Designing a nanobody against a MoaD/ThiS family protein

The target, a MoaD/ThiS family protein from the TACK group of archaea: MEGGGLRVKVVLASIYREAAGVKELDLNLPEGATLRDLLLKLAELYGGPFTRLMAEDGSISRDALLFVNGMSLRDASSKLKEGDFVFIASENVEAEASFIKNK

The starting nanobody, numbered sequentially along its chain: QVQLQESGGGLVQAGGSLRLSCTASGRTSRITGMGWFRQAPGKEREFVATVEWSGGSTDYADSVKGRFTISRDNAKNTVYLQMNSLKPEDTAVYYCAAAISFRGVPVRLYYYWGQGTQVTVSS

Backbone model:
């Protein structure tokens, strides 16, 4: 693998962790791969809620939280880079907010 | 549910200073820290500085260490970015971001974002 390919670490929570049966995985993707390519790969591997993460028009579900390197990201055409950390969870911020107090 | 409002951007000559501020309002109890990112035309958004609510720990991008200082006012859910010795390379839209935490996730997750404030440094 001379000058192509990239590796990303995917960390899953909520319904995505349950559906995949793993907390995290490493994926090899073609050089130039985008967030769309990653999400399609996950849907292919695991099905279930991953198939609803992204609509046919490329928009990302409002119920999904996606972060690349700690920054929330909703543009499916965004390019990924070698070593990127991708976190995927379902939107359940209300439950956490109701129990978290800022001191 | 959380709104972030930046201010303080503008045009400044190289070597000058600017101070950005950002205030969080709404359901701020889940915020664990706040910080600044920036994006220049044609470039990716990049980290600039952050401060944790717990303990006050700060972190900076290498490109701004020694020139920029982040600080906070916990009583007002406000952070400031003091930018000194500005260079043309600092020209960008600066975004305030607020982090939340999830159990079992060891990294800071910047979920809430401001609309950005333009900083332009002329030579």
């Amino acid at each position: 693998m001379e000058g192509g390919g990239l590796r990303v670490k995917v960390v899953l929570a909520s319904i995505y962790r349950e559906a995949a049966g793993v907390k995290e995985l490493d994926l090899n993707l073609p050089e130039g791969a985008t967030l769309r390519d990653l999400l399609l790969k996950l849907a292919e591997l695991y099905g279930g809620p991953f198939t609803r993460l992204m609509a046919e028009d490329g928009s990302i579900s409002r119920d999904a939280l996606l972060f690349v390197n700690g920054m929330s990201l909703r543009d499916a055409s965004s390019k990924l880079k070698e070593g990127d950390f991708v976190f995927i969870a379902s939107e359940n911020v209300e439950a956490e907010a109701s129990f978290i107090k800022n001191k | 549910q959380v709104q972030l409002q930046e201010s303080g951007g503008g045009l400044v000559q190289a070597g000058g200073s600017l101070r950005l501020s950002c205030t969080a309002s709404g359901r701020t109890s889940r915020i664990t820290g706040m910080g600044w990112f920036r994006q220049a035309p044609g470039k990716e958004r990049e980290f600039v500085a952050t401060v944790e609510w717990s303990g006050g720990s700060t972190d900076y991008a290498d490109s701004v260490k020694g020139r920029f200082t982040i600080s906070r006012d916990n009583a007002k859910n406000t952070v400031y970015l003091q930018m000194n010795s500005l260079k043309p390379e600092d020209t960008a839209v600066y975004y305030c971001a607020a982090a939340i935490s999830f159990r079992g996730v060891p990294v800071r997750l910047y979920y809430y974002w401001g609309q950005g404030t333009q900083v332009t440094v002329s030579s």

The site centers on exposed hydrophobic strand residues of the target. From the binder's CDR3, Phe102, Val105, Leu109 and Tyr111 cover the target's Leu65, Phe67 and Phe87, while Tyr110 hydrogen-bonds to its Gly70 and Ser72. Framework residues Phe37, Arg45 and Trp113 surround the target's Met71, and Glu44 pairs with its Lys81.

All structures and binding outcomes here are predictions, with no affinity measurements behind them. Each round changes the binder and compares it with the best design so far, the current lead.

What does Pro106Thr + Tyr111Lys do? It ranks higher and becomes the current lead. Position 106 has no lasting contact either way. Lys111 still lies against the target's Leu65 and Phe67 and adds a salt bridge to its Glu91. A long carbon chain ending in a positive charge plausibly suits this border between hydrophobic and acidic surface, though the two changes share the credit. Elsewhere, Arg45 leaves the target's Met71, and Tyr110 loses one hydrogen bond to its Ser72.

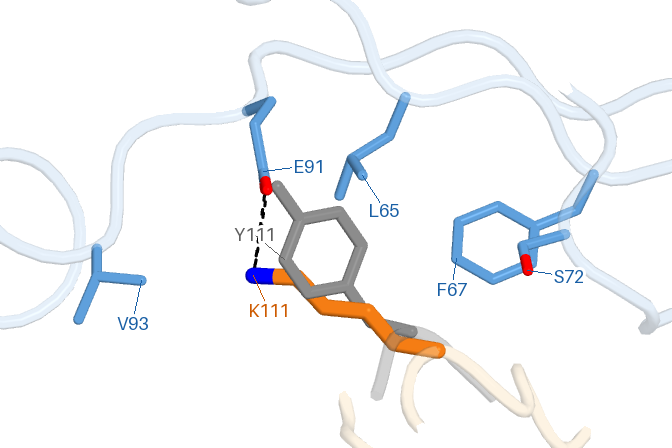
Tyr111Lys near the target's Leu65, Phe67 and Glu91, with the old side chain gray, the new one orange and target residues blue. Each close-up shows one of several predicted models, with close polar atoms joined by dashes; the text goes by what most predictions agree on, which may be fewer bonds.

How does Leu109Phe + Lys111Thr fare? It ranks far lower, with no reliable placement on the target. Phenylalanine may crowd the spot where Leu109 meets the target's Phe67 and Phe87, and short, neutral threonine cannot form the salt bridge to its Glu91.

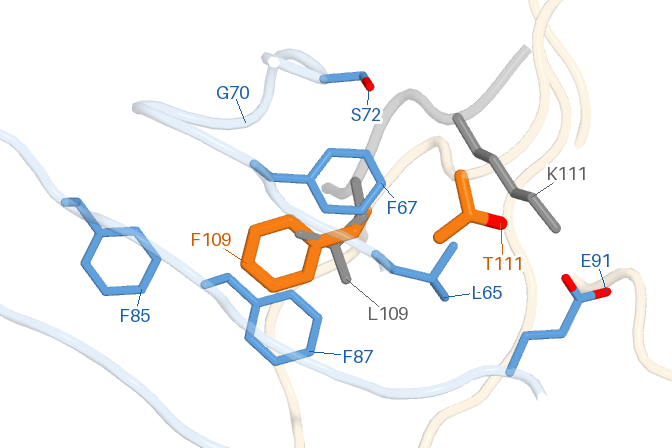
Leu109Phe and Lys111Thr beside the target's Phe67, Phe87 and Glu91.

What about Arg27Lys + Arg103Thr, in CDR1 and CDR3? Predicted binding diminishes sharply, and the docking becomes uncertain. Neither arginine holds the target consistently, so the contacts do not explain this.

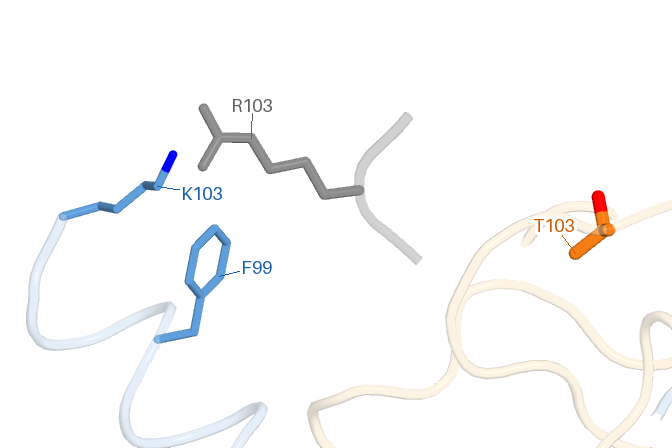
Arg103Thr, overlaid on the lead's pose, near the target's Phe99 and Lys103.

Where does Arg27Asp + Leu109Tyr rank? Far below the lead, without a dependable pose. Tyrosine's larger, more polar ring may fit poorly against the target's Phe67 and Phe87, although the charge reversal at noncontacting position 27 could also matter.

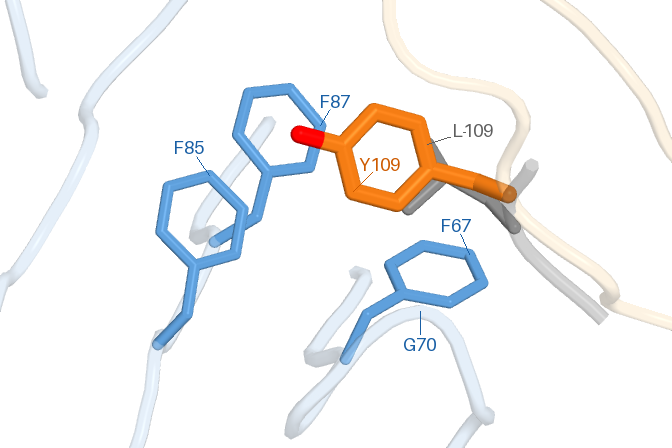
Leu109Tyr beside the target's Phe67, Gly70, Phe85 and Phe87.

What happens with Phe102Leu + Tyr110Leu? The pair is expected to hurt badly, and no clear binding arrangement emerges. Phe102 spans the target's Leu65, Phe87 and Ala89, which leucine may cover less fully. Tyr110 bonds to the target's Gly70 and Ser72 through its backbone, so any effect there would probably be indirect.

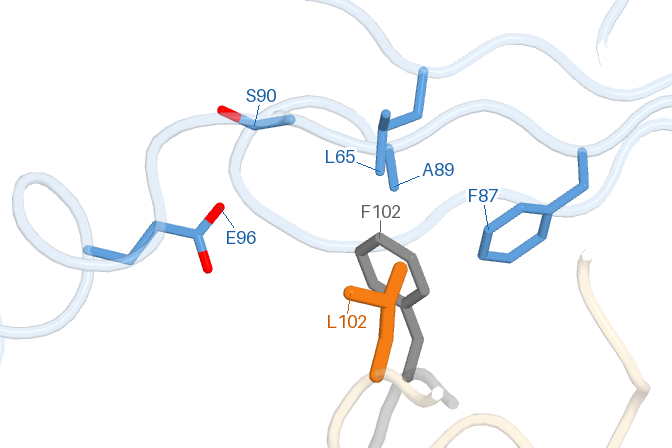
Phe102Leu beside the target's Leu65, Phe87 and Ala89.

How does Leu109Pro + Lys111Tyr compare? It ranks much lower and cannot be placed with confidence. Tyrosine gives up the charge that pairs with the target's Glu91. Proline shortens the hydrophobic reach at 109 and may distort the neighboring hydrogen-bonded backbone.

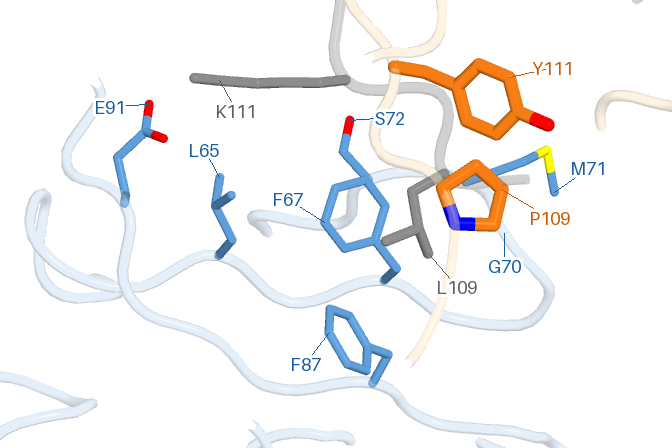
Leu109Pro and Lys111Tyr, overlaid on the lead's pose, near the target's Phe67, Phe87 and Glu91.

What comes of Ile100Val + Arg103Asp in the binder's CDR3? The ranking is essentially unchanged, so the lead stays. Neither position grips the target before or after, though Tyr110 regains its extra hydrogen bond to the target's Ser72. Position 103 apparently does not need a positive charge.

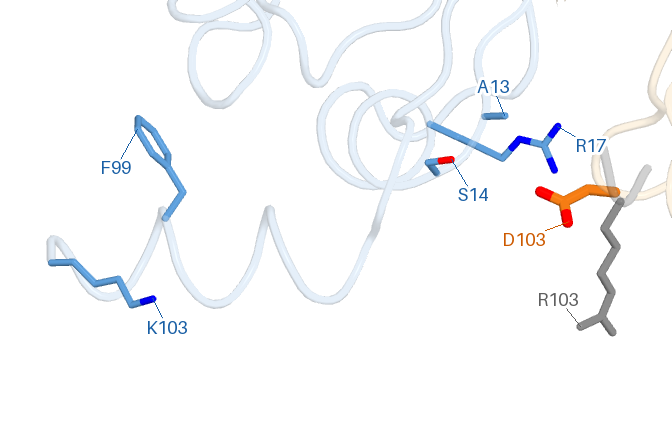
Arg103Asp near the target's Arg17, Phe99 and Lys103.

And Phe102Leu + Arg103Trp + Leu109Met? This is predicted to diminish binding, and the pose is doubtful. Position 103 has no regular contact to lose, but the other two changes disturb packing around the target's Phe87. Staying hydrophobic may not be enough if the shape differs.

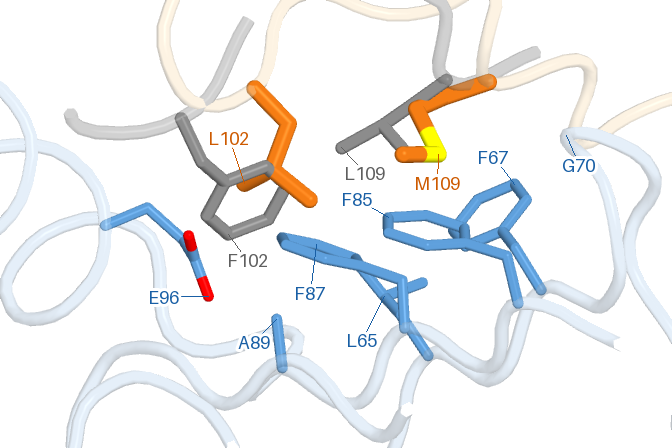
Phe102Leu and Leu109Met beside the target's Leu65, Phe67 and Phe87.

What is the effect of Arg27Val + Leu109Tyr + Tyr112Leu? It falls far down the ranking, with the placement unresolved. Of the replaced residues, only Leu109 steadily touches the target, at Phe67 and Phe87. That casts suspicion on Tyr109 again, but both rounds containing it also alter Arg27.

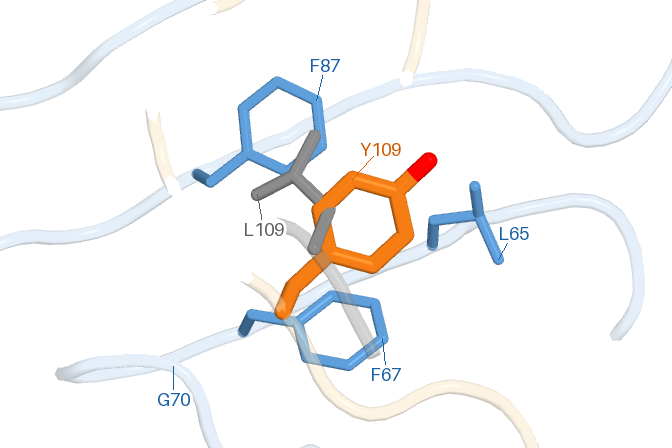
Leu109Tyr near the target's Leu65, Phe67 and Phe87.

How does Arg103Pro + Val105Ile turn out? It is expected to help, and both changes enter the current lead. Ile105 rests on the target's Phe87 as valine did, with an extra carbon that may fill the space better. Pro103, like arginine, makes no lasting contact but could stiffen CDR3. Their contributions cannot be separated.

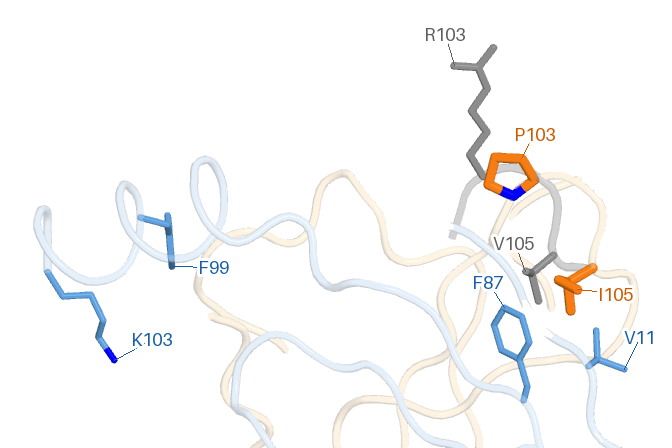
Arg103Pro and Val105Ile near the target's Val11, Phe87 and Phe99.

What does Thr32Ser + Val107Trp bring? A steep drop in predicted binding, with no trustworthy pose. Thr32 in CDR1 has no steady partner, and Val107 only grazes the target's Phe85. Tryptophan offers more surface, but this loop may struggle to accommodate it.

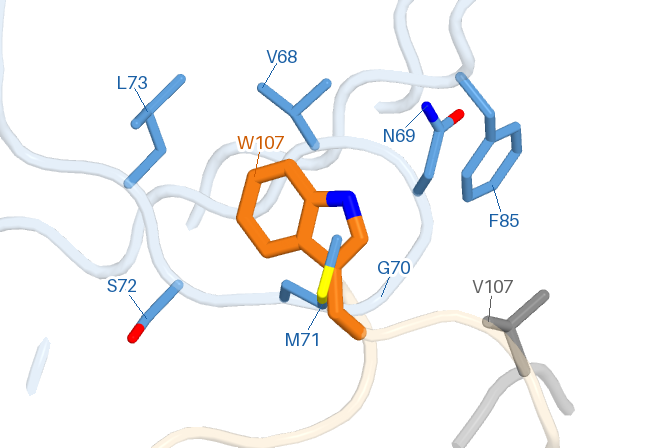
Val107Trp, overlaid on the lead's pose, near the target's Gly70, Met71 and Phe85.

What if the pairing is Glu52Ser + Val107Trp? It too ranks far lower, and its docking is unclear. Glu52 in CDR2 has no persistent target contact, so the shared tryptophan is the likelier cause.

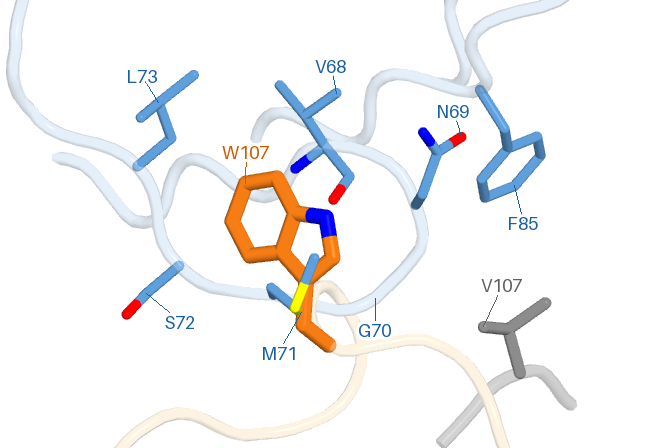
Val107Trp, superimposed on the lead's pose, beside the target's Asn69, Gly70 and Phe85.

Where does Ile31Thr + Glu52Ser + Val107Trp land? Far behind the lead, again without a settled pose. Ile31 in CDR1 does not regularly engage the target, and making it smaller and polar brings no recovery.

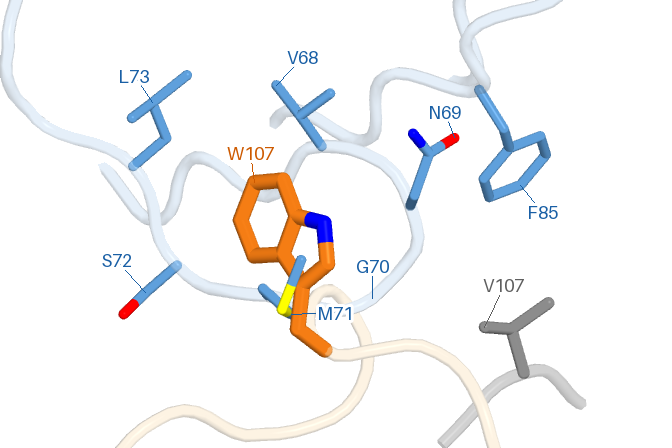
Val107Trp, laid onto the lead's pose, near the target's Ser72, Leu73 and Phe85.

How about just Ile31Thr + Val107Trp? This is also expected to hurt greatly, and the placement remains uncertain. Keeping Glu52 does not rescue it, which points again to Trp107 in this version of CDR3.

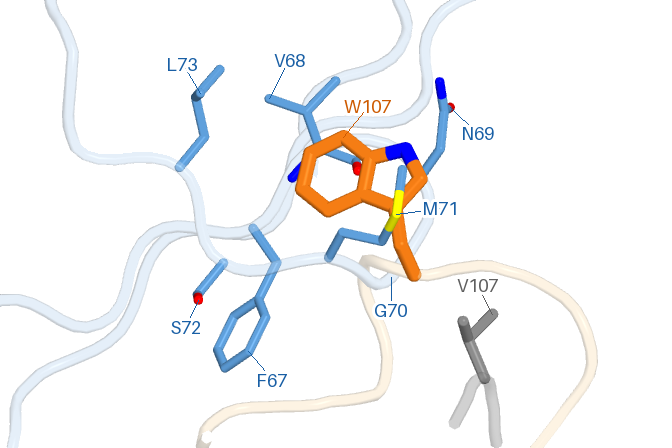
Val107Trp, overlaid on the lead's pose, near the target's Phe67, Gly70 and Met71.

What follows from Ile105Val + Lys111Tyr, which restores two starting residues? It ranks lower. Val105 still meets the target's Phe87, and Tyr111 covers its Leu65 and Phe67. Both Tyr110 and Tyr111 gain backbone hydrogen bonds to the target's Ser72, but the salt bridge to its Glu91 disappears and Phe102 slips off its Ala13. The added bonds seemingly do not repay those losses.

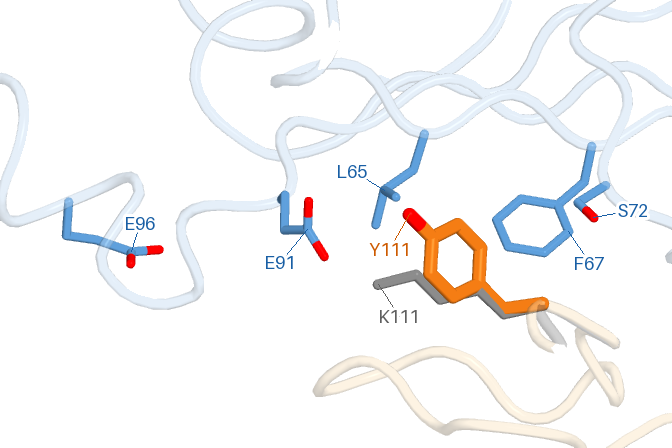
Lys111Tyr beside the target's Leu65, Phe67, Ser72 and Glu91.

What does Phe102Tyr + Ile105Leu yield? Predicted binding diminishes greatly, with no convincing pose. Tyrosine may push a hydroxyl into the nonpolar patch of the target's Ala13, Leu65, Phe87 and Ala89, while leucine shifts the branch point of the side chain facing Phe87. Either could be responsible.

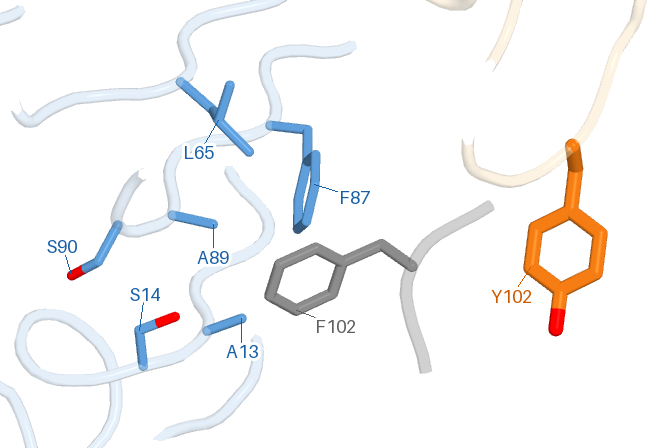
Phe102Tyr, overlaid on the lead's pose, near the target's Ala13, Leu65, Phe87 and Ala89.

How does Ile31Thr + Val107Trp + Arg108Pro fare? It is predicted to boost binding and becomes the current lead. Trp107 settles against the target's Phe85, which valine only grazed. Thr31 has no steady contact, and Pro108, like arginine, merely brushes the target's Gly70. Since Ile31Thr + Val107Trp alone ranks far lower, Arg108Pro makes the difference here, perhaps by bending the loop so that the large ring fits.

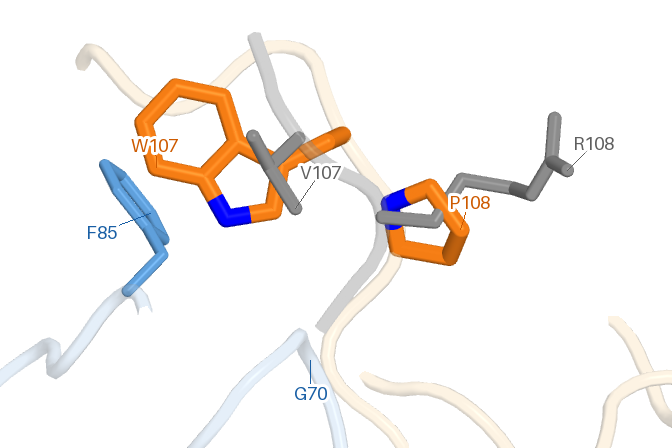
Val107Trp and Arg108Pro beside the target's Gly70 and Phe85.

This design is the best overall, ranking far above the start with a confidently predicted interface. It carries Ile31Thr + Arg103Pro + Val105Ile + Pro106Thr + Val107Trp + Arg108Pro + Tyr111Lys.

Its sequence: QVQLQESGGGLVQAGGSLRLSCTASGRTSRTTGMGWFRQAPGKEREFVATVEWSGGSTDYADSVKGRFTISRDNAKNTVYLQMNSLKPEDTAVYYCAAAISFPGITWPLYKYWGQGTQVTVSS

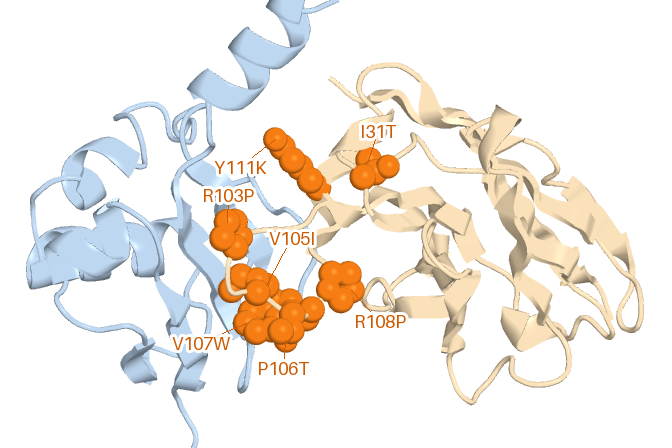
The final complex, with the target pale blue, the binder pale orange and side chains that differ from the start as orange spheres.

The predictions favor a CDR3 that covers the target's hydrophobic strands with closely fitted side chains: Phe102 across Ala13, Leu65, Phe87 and Ala89, Ile105 on Phe87, and Leu109 on Phe67 and Phe87. They favor a large aromatic at 107 on the target's Phe85 when Pro108 accompanies it, and a long, positive side chain at 111 reaching its Glu91. Tyr110's backbone bonds to the target's Gly70 and Ser72 persist, as does the framework packing around its Met71.

They disfavor Trp107 next to Arg108 and the loss of Lys111. Every variant replacing Phe102 or Leu109 also ranks lower, even with similar chemistry, though always alongside other changes. Residues with little or no target contact can still matter, so the predictions favor judging each change together with its neighbors in the loop.